A binder to the DUF3572 domain-containing protein of Flavimaribacter sediminis faces a mixed chemical problem. The site combines helices, where nonpolar and aromatic side chains lie among polar ones, with a proline-rich loop. Covering such a surface means fitting its hydrophobic parts while replacing the hydrogen bonds that its polar groups make with water.

Target sequence: MALCADILSWISANEEMMSRFWALSGLTPETLRDAAAQPGFAAGVFDFLANHEPTLLAYCEDRQISPQTIVNAWYSENGGPLPGANP

Starting nanobody: QVQLQESGGGLVQAGGSLRLSCAASGNTSGINAMGWYRQAPGKEREFVAGILFSVVTFYADSVKGRFTISRDNAKNTVYLQMNSLKPEDTAVYYCAVSLRRGIVRWDEMDYWGQGTQVTVSS

Predicted structure:
């Protein structure tokens, strides 16, 4: 939850990222509040970073967070790095 | 198409070290994840180590602290430094890569090398 909010804050402070977020999510500022109340919203925000390496690395650099931390968090929400295994 | 060439395998005494290399060639522009797997006779292939985005690493519990994966992006080459080797590390080691964009799972690899034998004697 806290990480999702920080990712959104980061997106909103960068015009290019914000435009890309609207284009990929299909959301608008007006629909964002309703979408944020829905199950799976946090996963979608993670996927915005997770599906594009340059975006993920830029966020990590700006926030002084290791990419390892972000990838580990994504796996926690998506069933781990291997089906039925814990590397 | 991506071609993978492993090297660096061989026979080593227990406690010793080996460094495996896997060079990728061909259409390498989409390589996002590179990993090492191994298969001992009579056993299923198992994940050993992986590197994602050139900086994020994962290890099987059995090799943590002894093995280190790294990647040279300029050469499209992944390395596996194997220290403190044990007889149970004896296996054919396979390199694999994924072209899936973003974060990947380590059972979703697209291309595989032919393997290199590592034998650890007691």
């Amino acid at each position: 939850m806290a990480l999702c909010a920080d990712i959104l804050s980061w997106i909103s402070a960068n015009e290019e990222m914000m435009s890309r977020f609207w284009a990929l999510s299909g959301l608008t500022p007006e629909t964002l509040r309703d979408a944020a109340a829905q199950p799976g919203f946090a996963a979608g925000v993670f996927d915005f970073l997770a599906n594009h390496e340059p975006t993920l690395l830029a966020y990590c650099e700006d926030r002084q967070i290791s990419p390892q931390t972000i990838v580990n968090a994504w796996y926690s929400e998506n069933g781990g790095p291997l089906p039925g295994a814990n590397p | 198409q991506v071609q993978l060439q492993e090297s660096g395998g061989g026979l080593v005494q227990a406690g010793g070290s080996l460094r495996l290399s896997c060079a990728a060639s061909g259409n390498t522009s989409g390589i996002n994840a590179m990993g090492w797997y191994r298969q001992a006779p009579g056993k299923e292939r198992e994940f050993v180590a992986g590197i994602l985005f050139s900086v994020v690493t994962f290890y099987a519990d059995s090799v943590k602290g002894r093995f280190t994966i790294s990647r040279d992006n300029a050469k499209n080459t992944v390395y596996l430094q194997m220290n403190s080797l044990k007889p149970e590390d004896t296996a054919v080691y396979y390199c694999a890569v994924s072209l899936r964009r973003g974060i990947v799972r380590w059972d979703e690899m697209d291309y595989w090398g032919q393997g290199t034998q590592v034998t650890v004697s007691s």

Every structure and binding outcome here comes from computation, not experiment. Numbering is sequential along each chain, rather than by an antibody scheme. Substitutions are always in the binder, and each mutant is compared with the template, the best design so far.

## Mutant 1

Thr57 to Asn, Ile103 to Val and Asp107 to Leu together lower predicted affinity. In the template, Thr57's backbone hydrogen-bonds to target Gln68, and Asp107 rests on target Pro83. Ile103, in CDR3, contacts target Ala50, Leu56, Val71, Trp74 and Tyr75. Valine may underfill that hydrophobic patch, but the mutant has no reliable pose to check.

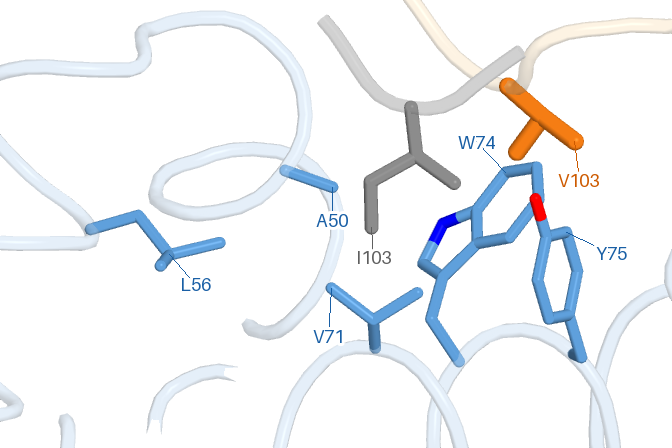
Ile103 to Val, overlaid on the template's pose near target Leu56, Val71 and Trp74, with the old side chain gray, the new orange and target residues blue. The close-ups each come from a single predicted structure, whose polar contacts are dashed; the discussion ignores those that don't recur across predictions.

## Mutant 2

With Asn32 to Phe and Phe53 to Asn, predicted affinity falls. Asn32 in CDR1 only grazes target Glu53, whereas Phe53 in CDR2 lies against target Glu53, Leu56 and Val71. The new arrangement is uncertain, though a small amide would probably cover those nonpolar side chains poorly.

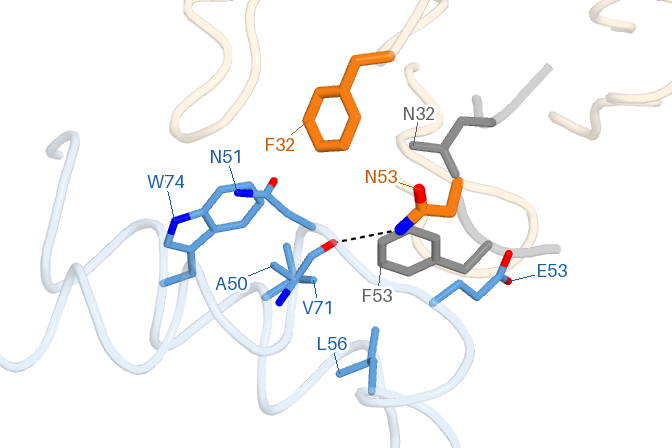
Phe53 to Asn and Asn32 to Phe, near target Glu53, Leu56 and Val71.

## Mutant 3

Leu52 to Phe and Phe58 to Trp leave predicted affinity about the same, so the template stays. Both original CDR2 residues touch target Val71, and Phe58 also meets target Tyr75. Without a dependable pose, the effect of the extra bulk is unclear.

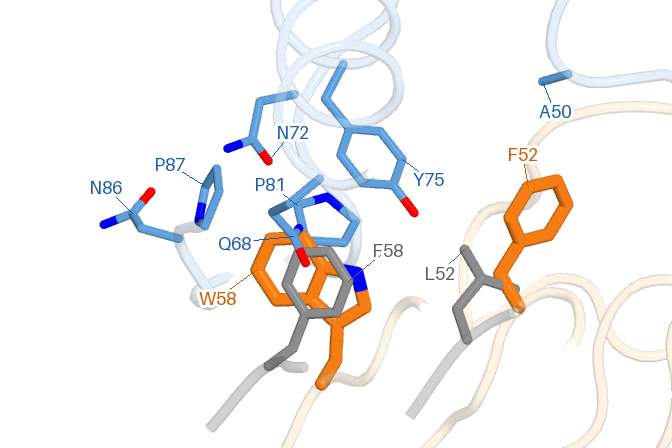
Phe58 to Trp and Leu52 to Phe, near target Tyr75 and Pro81.

## Mutant 4

Predicted affinity is lower for Trp106 to Ala alone. This CDR3 tryptophan hydrogen-bonds to target Tyr75, packs against target Pro81 and pairs with that proline's backbone. The mutant cannot be placed with confidence, but losing the indole's hydrogen-bond donor and broad face is a likely cause.

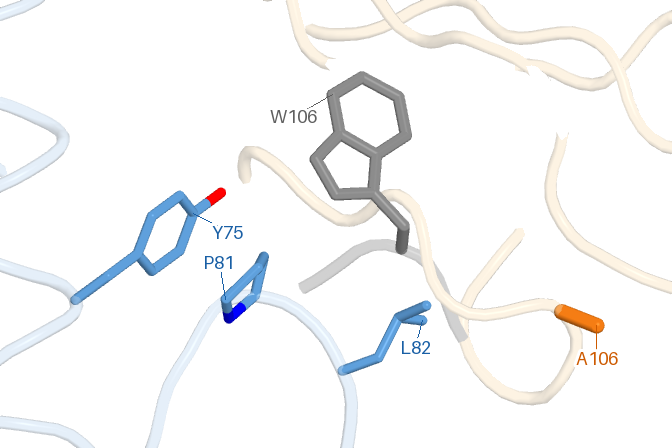
Trp106 to Ala, overlaid on the template's pose near target Tyr75 and Pro81.

## Mutant 5

Phe58 to Val raises predicted affinity, and this mutant becomes the template. The ring lay against target Val71 and Tyr75, while valine touches target Pro81. A compact side chain may let CDR2 settle more comfortably between helix and loop.

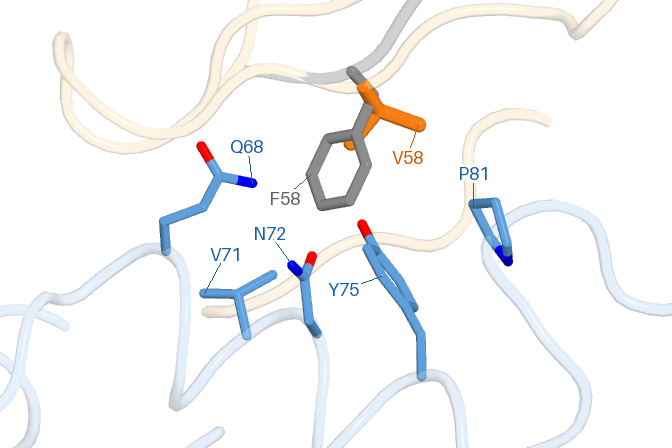
Phe58 to Val, near target Val71, Tyr75 and Pro81.

## Mutant 6

Combining Phe53 to Leu, Val56 to Thr and Arg105 to Tyr makes predicted affinity fall sharply. Besides replacing the ring at 53, this puts a hydroxyl where Val56 meets target Pro67, Gln68 and Val71. It also removes the arginine that lies on target Trp74 and hydrogen-bonds to target Asn78's backbone. Either change could be costly, but no trustworthy pose emerges.

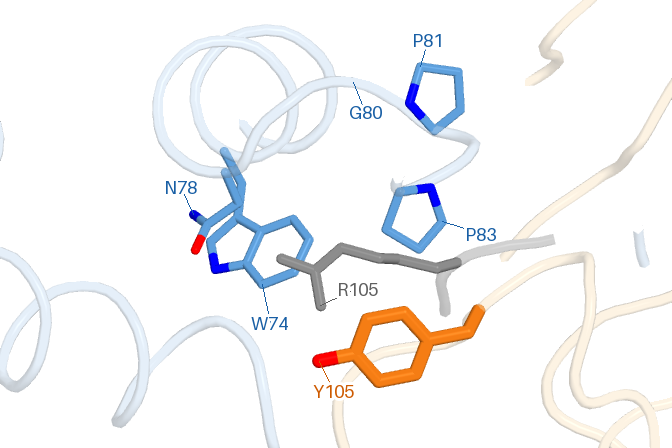
Arg105 to Tyr, overlaid on the template's pose near target Trp74 and Asn78.

## Mutant 7

Predicted affinity rises with Asn32 to Ser, Leu52 to Gln, Arg100 to Phe and Arg101 to Gln, and all are carried forward. Gln52 trades leucine's contact with target Val71 for a hydrogen bond to target Tyr75. Where both CDR3 arginines scarcely reached the target, Phe100 now leans on target Asn51 and Gln101 pairs backbones with target Glu53. Ser32 remains marginal, and binder Val55 loses its packing against target Pro67. The new contacts plausibly outweigh the losses, though no substitution can be credited alone.

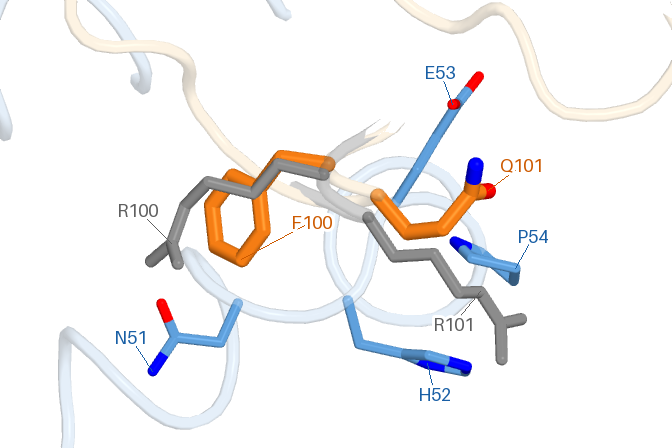
Arg101 to Gln and Arg100 to Phe, near target Asn51 and Glu53.

## Mutant 8

Phe53 to Leu, Arg105 to Gln and Asp107 to Thr give higher predicted affinity and a new template. Leu53 keeps contact with target Glu53 and exchanges target Val71 for Leu56 and Leu57. Gln105 preserves arginine's contacts, adding target Tyr75, Pro83 and a hydrogen bond to target Gly80's backbone. Thr107 sits against target Leu82 instead of Pro83. Leu53 also appeared in mutant 6, so its worth apparently depends on the surrounding residues, or the other substitutions decide both results.

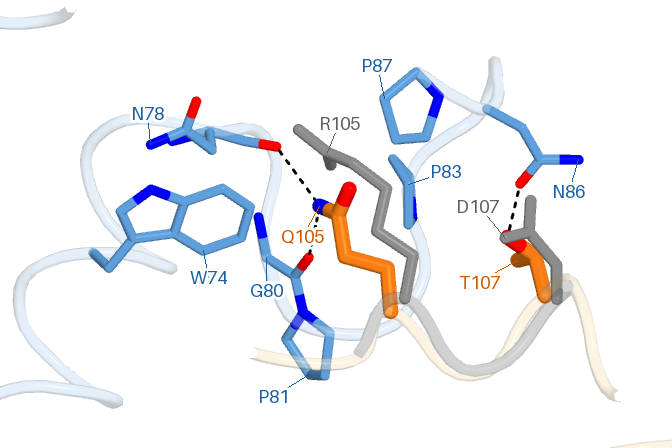
Arg105 to Gln and Asp107 to Thr, near target Trp74, Gly80 and Pro83.

## Mutant 9

Predicted affinity is much lower after Gln101 to Arg, Val104 to Gly, Gln105 to Gly and Thr107 to Asp. Gly105 has no side chain to reach the target's loop, and Asp107 puts charge where threonine met target Leu82. Adjacent glycines may also loosen CDR3, whose backbone hydrogen-bonds to target Tyr75 at 104 and target Glu53 at 101. The pose is too uncertain to separate these effects.

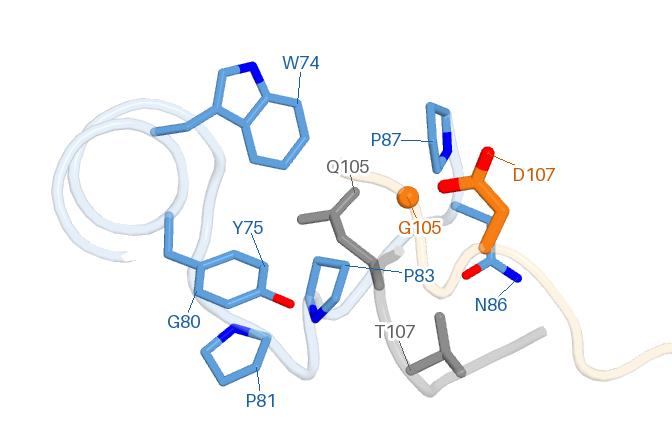
Gln105 to Gly and Thr107 to Asp, overlaid on the template's pose near target Trp74 and Pro83.

## Mutant 10

On its own, Gly102 to Lys causes a steep fall in predicted affinity and leaves no credible pose. The glycine only brushes target Ala50, Asn51, His52 and Glu53, yet its neighbors on both sides form backbone hydrogen bonds with the target. Lysine probably crowds this close approach or disfavors a bend that glycine permits.

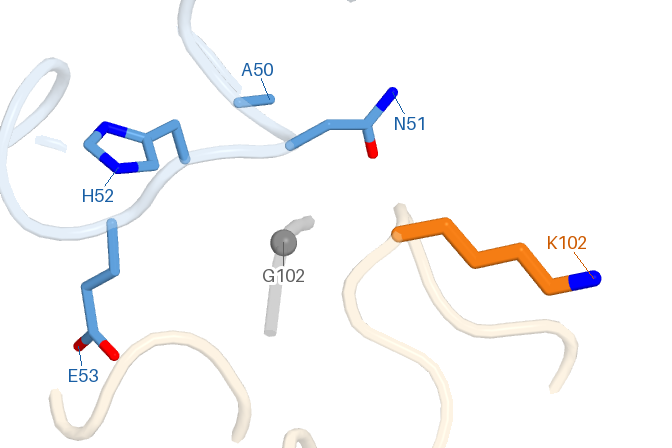
Gly102 to Lys, near target Ala50, Asn51, His52 and Glu53.

## Mutant 11

Val56 to His, Trp106 to Met and Thr107 to Asp lower predicted affinity greatly. Histidine is bulkier and more polar than the valine beside target Pro67 and Val71, and aspartate again replaces the residue touching target Leu82. Methionine cannot reproduce the indole's hydrogen bond to target Tyr75. That agrees with mutant 4, although the new contacts are unresolved.

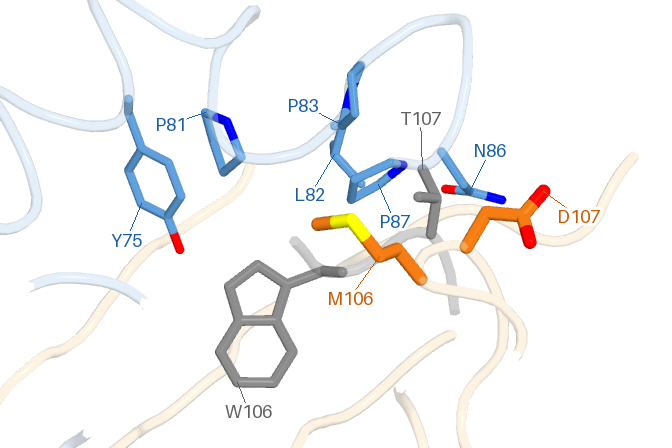
Trp106 to Met and Thr107 to Asp, overlaid on the template's pose near target Tyr75, Pro81 and Leu82.

## Mutant 12

For Gln52 to Ile, Thr57 to Tyr, Val104 to Gln and Thr107 to Gln, predicted affinity is far lower. Isoleucine cannot make Gln52's hydrogen bond to target Tyr75. Thr57 and Val104 bond through their backbones to target Gln68 and Tyr75, and larger side chains might disturb that geometry, or the fit of 107 against target Leu82. No reliable pose settles the matter.

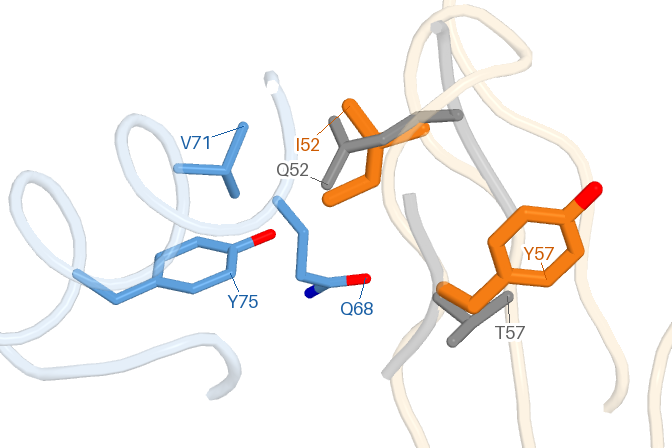
Gln52 to Ile and Thr57 to Tyr, overlaid on the template's pose near target Gln68 and Tyr75.

## Mutant 13

When Gln101 to Arg is paired with Gln105 to Glu, predicted affinity falls a long way. Arg101 keeps the backbone pairing with target Glu53 and adds a salt bridge to it. However, Glu105 holds no stable contact, the binder shifts, and its Thr107 leaves target Leu82. A likely reason is that glutamate, unlike glutamine or arginine, cannot donate hydrogen bonds to the loop's carbonyls. The salt bridge does not compensate.

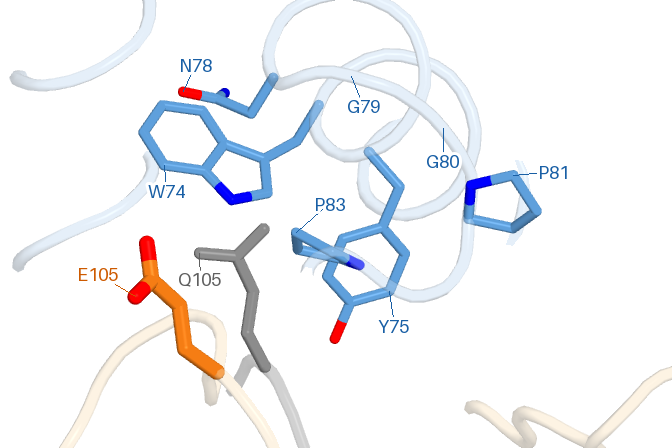
Gln105 to Glu, near target Trp74, Asn78 and Gly80.

## Mutant 14

Leu53 to Lys with Ile103 to Asn yields much lower predicted affinity. Both replace hydrocarbon with polar groups, at 53 beside target Leu56 and Leu57, and at 103 in the patch around target Val71 and Trp74. Stripping water from those groups would be expensive, although the mutant's placement is uncertain.

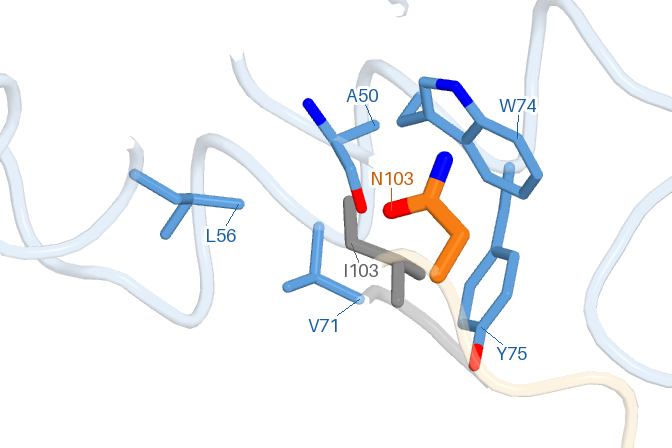
Ile103 to Asn, overlaid on the template's pose near target Leu56, Val71 and Trp74.

## Mutant 15

Predicted affinity falls steeply with Ser32 to Asn, Leu53 to Tyr and Val55 to Tyr. Asn32 makes no lasting contact, but Tyr53 hydrogen-bonds to target Ala50's backbone. Tyr55 hydrogen-bonds to target Glu53 and packs against target Leu57 and Pro67, where valine hardly touched the target. Meanwhile, binder Gln101 and Ile103 lose their backbone pairings with those same Glu53 and Ala50 residues, and Phe100 leaves target Asn51. The tyrosines appear to gain their contacts at CDR3's expense.

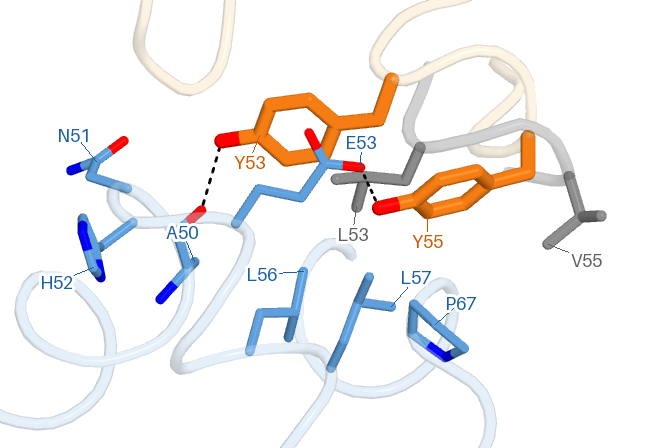
Leu53 to Tyr and Val55 to Tyr, near target Ala50, Glu53 and Leu57.

## Mutant 16

Gln105 to Arg and Thr107 to Lys raise predicted affinity, and the mutant becomes the template. Arg105 still touches target Trp74 and Pro83, but gives up hydrogen bonds to target Asn78 and Gly80 to engage target Gly84, Ala85 and Asn86. Lys107 keeps the contact with target Leu82 and adds a backbone pairing, while binder Phe100 gains target Asn86 and Pro87. The pair seems to secure the target's tail. Arg105 lacked this reach in earlier designs, so context probably matters.

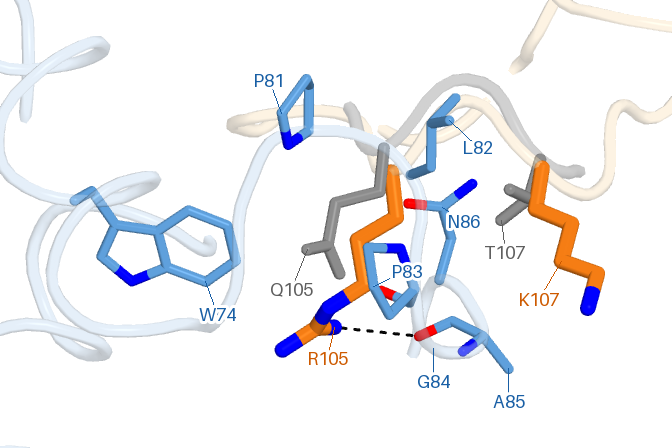
Gln105 to Arg and Thr107 to Lys, near target Leu82, Ala85 and Asn86.

## Mutant 17

With Val58 to Phe, Phe100 to Arg, Ile103 to Leu and Lys107 to Asp, predicted affinity is far lower and the pose is undetermined. Bulk returns beside target Tyr75 and Pro81, the ring against target Asn51, Asn86 and Pro87 disappears, and the charge beside target Leu82 reverses. Leucine also branches differently from the isoleucine in the hydrophobic patch. Any of these could contribute.

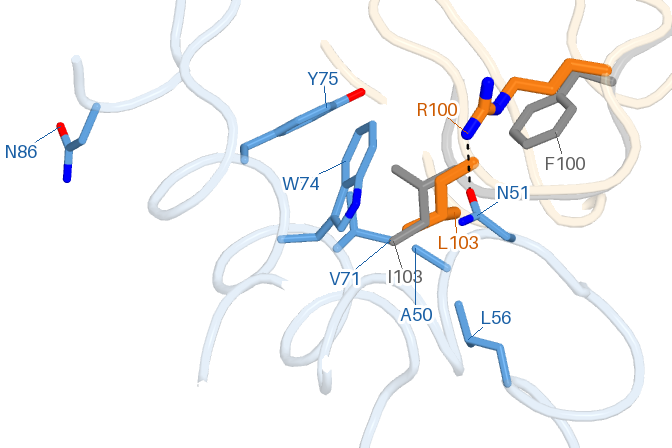
Ile103 to Leu and Phe100 to Arg, near target Asn51, Trp74 and Asn86.

## The resulting design

Mutant 16 is the best overall, with a confidently modelled interface and much higher predicted affinity than the starting nanobody. It carries Ser32, Gln52, Leu53, Val58, Phe100, Gln101 and Lys107 as its net changes.

Its sequence: QVQLQESGGGLVQAGGSLRLSCAASGNTSGISAMGWYRQAPGKEREFVAGIQLSVVTVYADSVKGRFTISRDNAKNTVYLQMNSLKPEDTAVYYCAVSLFQGIVRWKEMDYWGQGTQVTVSS

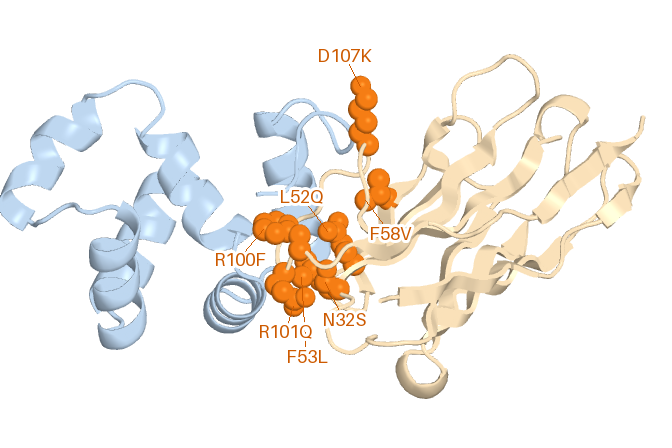
The final complex, with the target pale blue, the binder pale orange and side chains that differ from the start as orange spheres.

The predictions favor a binder whose CDR3 spans the target's helices and loop. Ile103 fills the hydrophobic patch around target Leu56, Val71 and Trp74, Gly102 allows a close backbone approach, and Trp106 engages target Tyr75 and Pro81. Position 105 suits a long hydrogen-bond donor, while Phe100 and Lys107 help hold the target's tail. In CDR2, the favored set is a hydrogen-bonding Gln52 and modest nonpolar side chains at 53, 56 and 58, with Thr57's backbone meeting target Gln68. Framework Phe47 covers target Leu82.

Single substitutions support keeping Gly102 and Trp106 and choosing valine over phenylalanine at 58; the other preferences are inferred from combinations. The predictions argue against polar groups in the hydrophobic patch, acidic residues at 105 or 107, and bulky CDR2 side chains that compete with CDR3 for the target's hydrogen-bonding groups.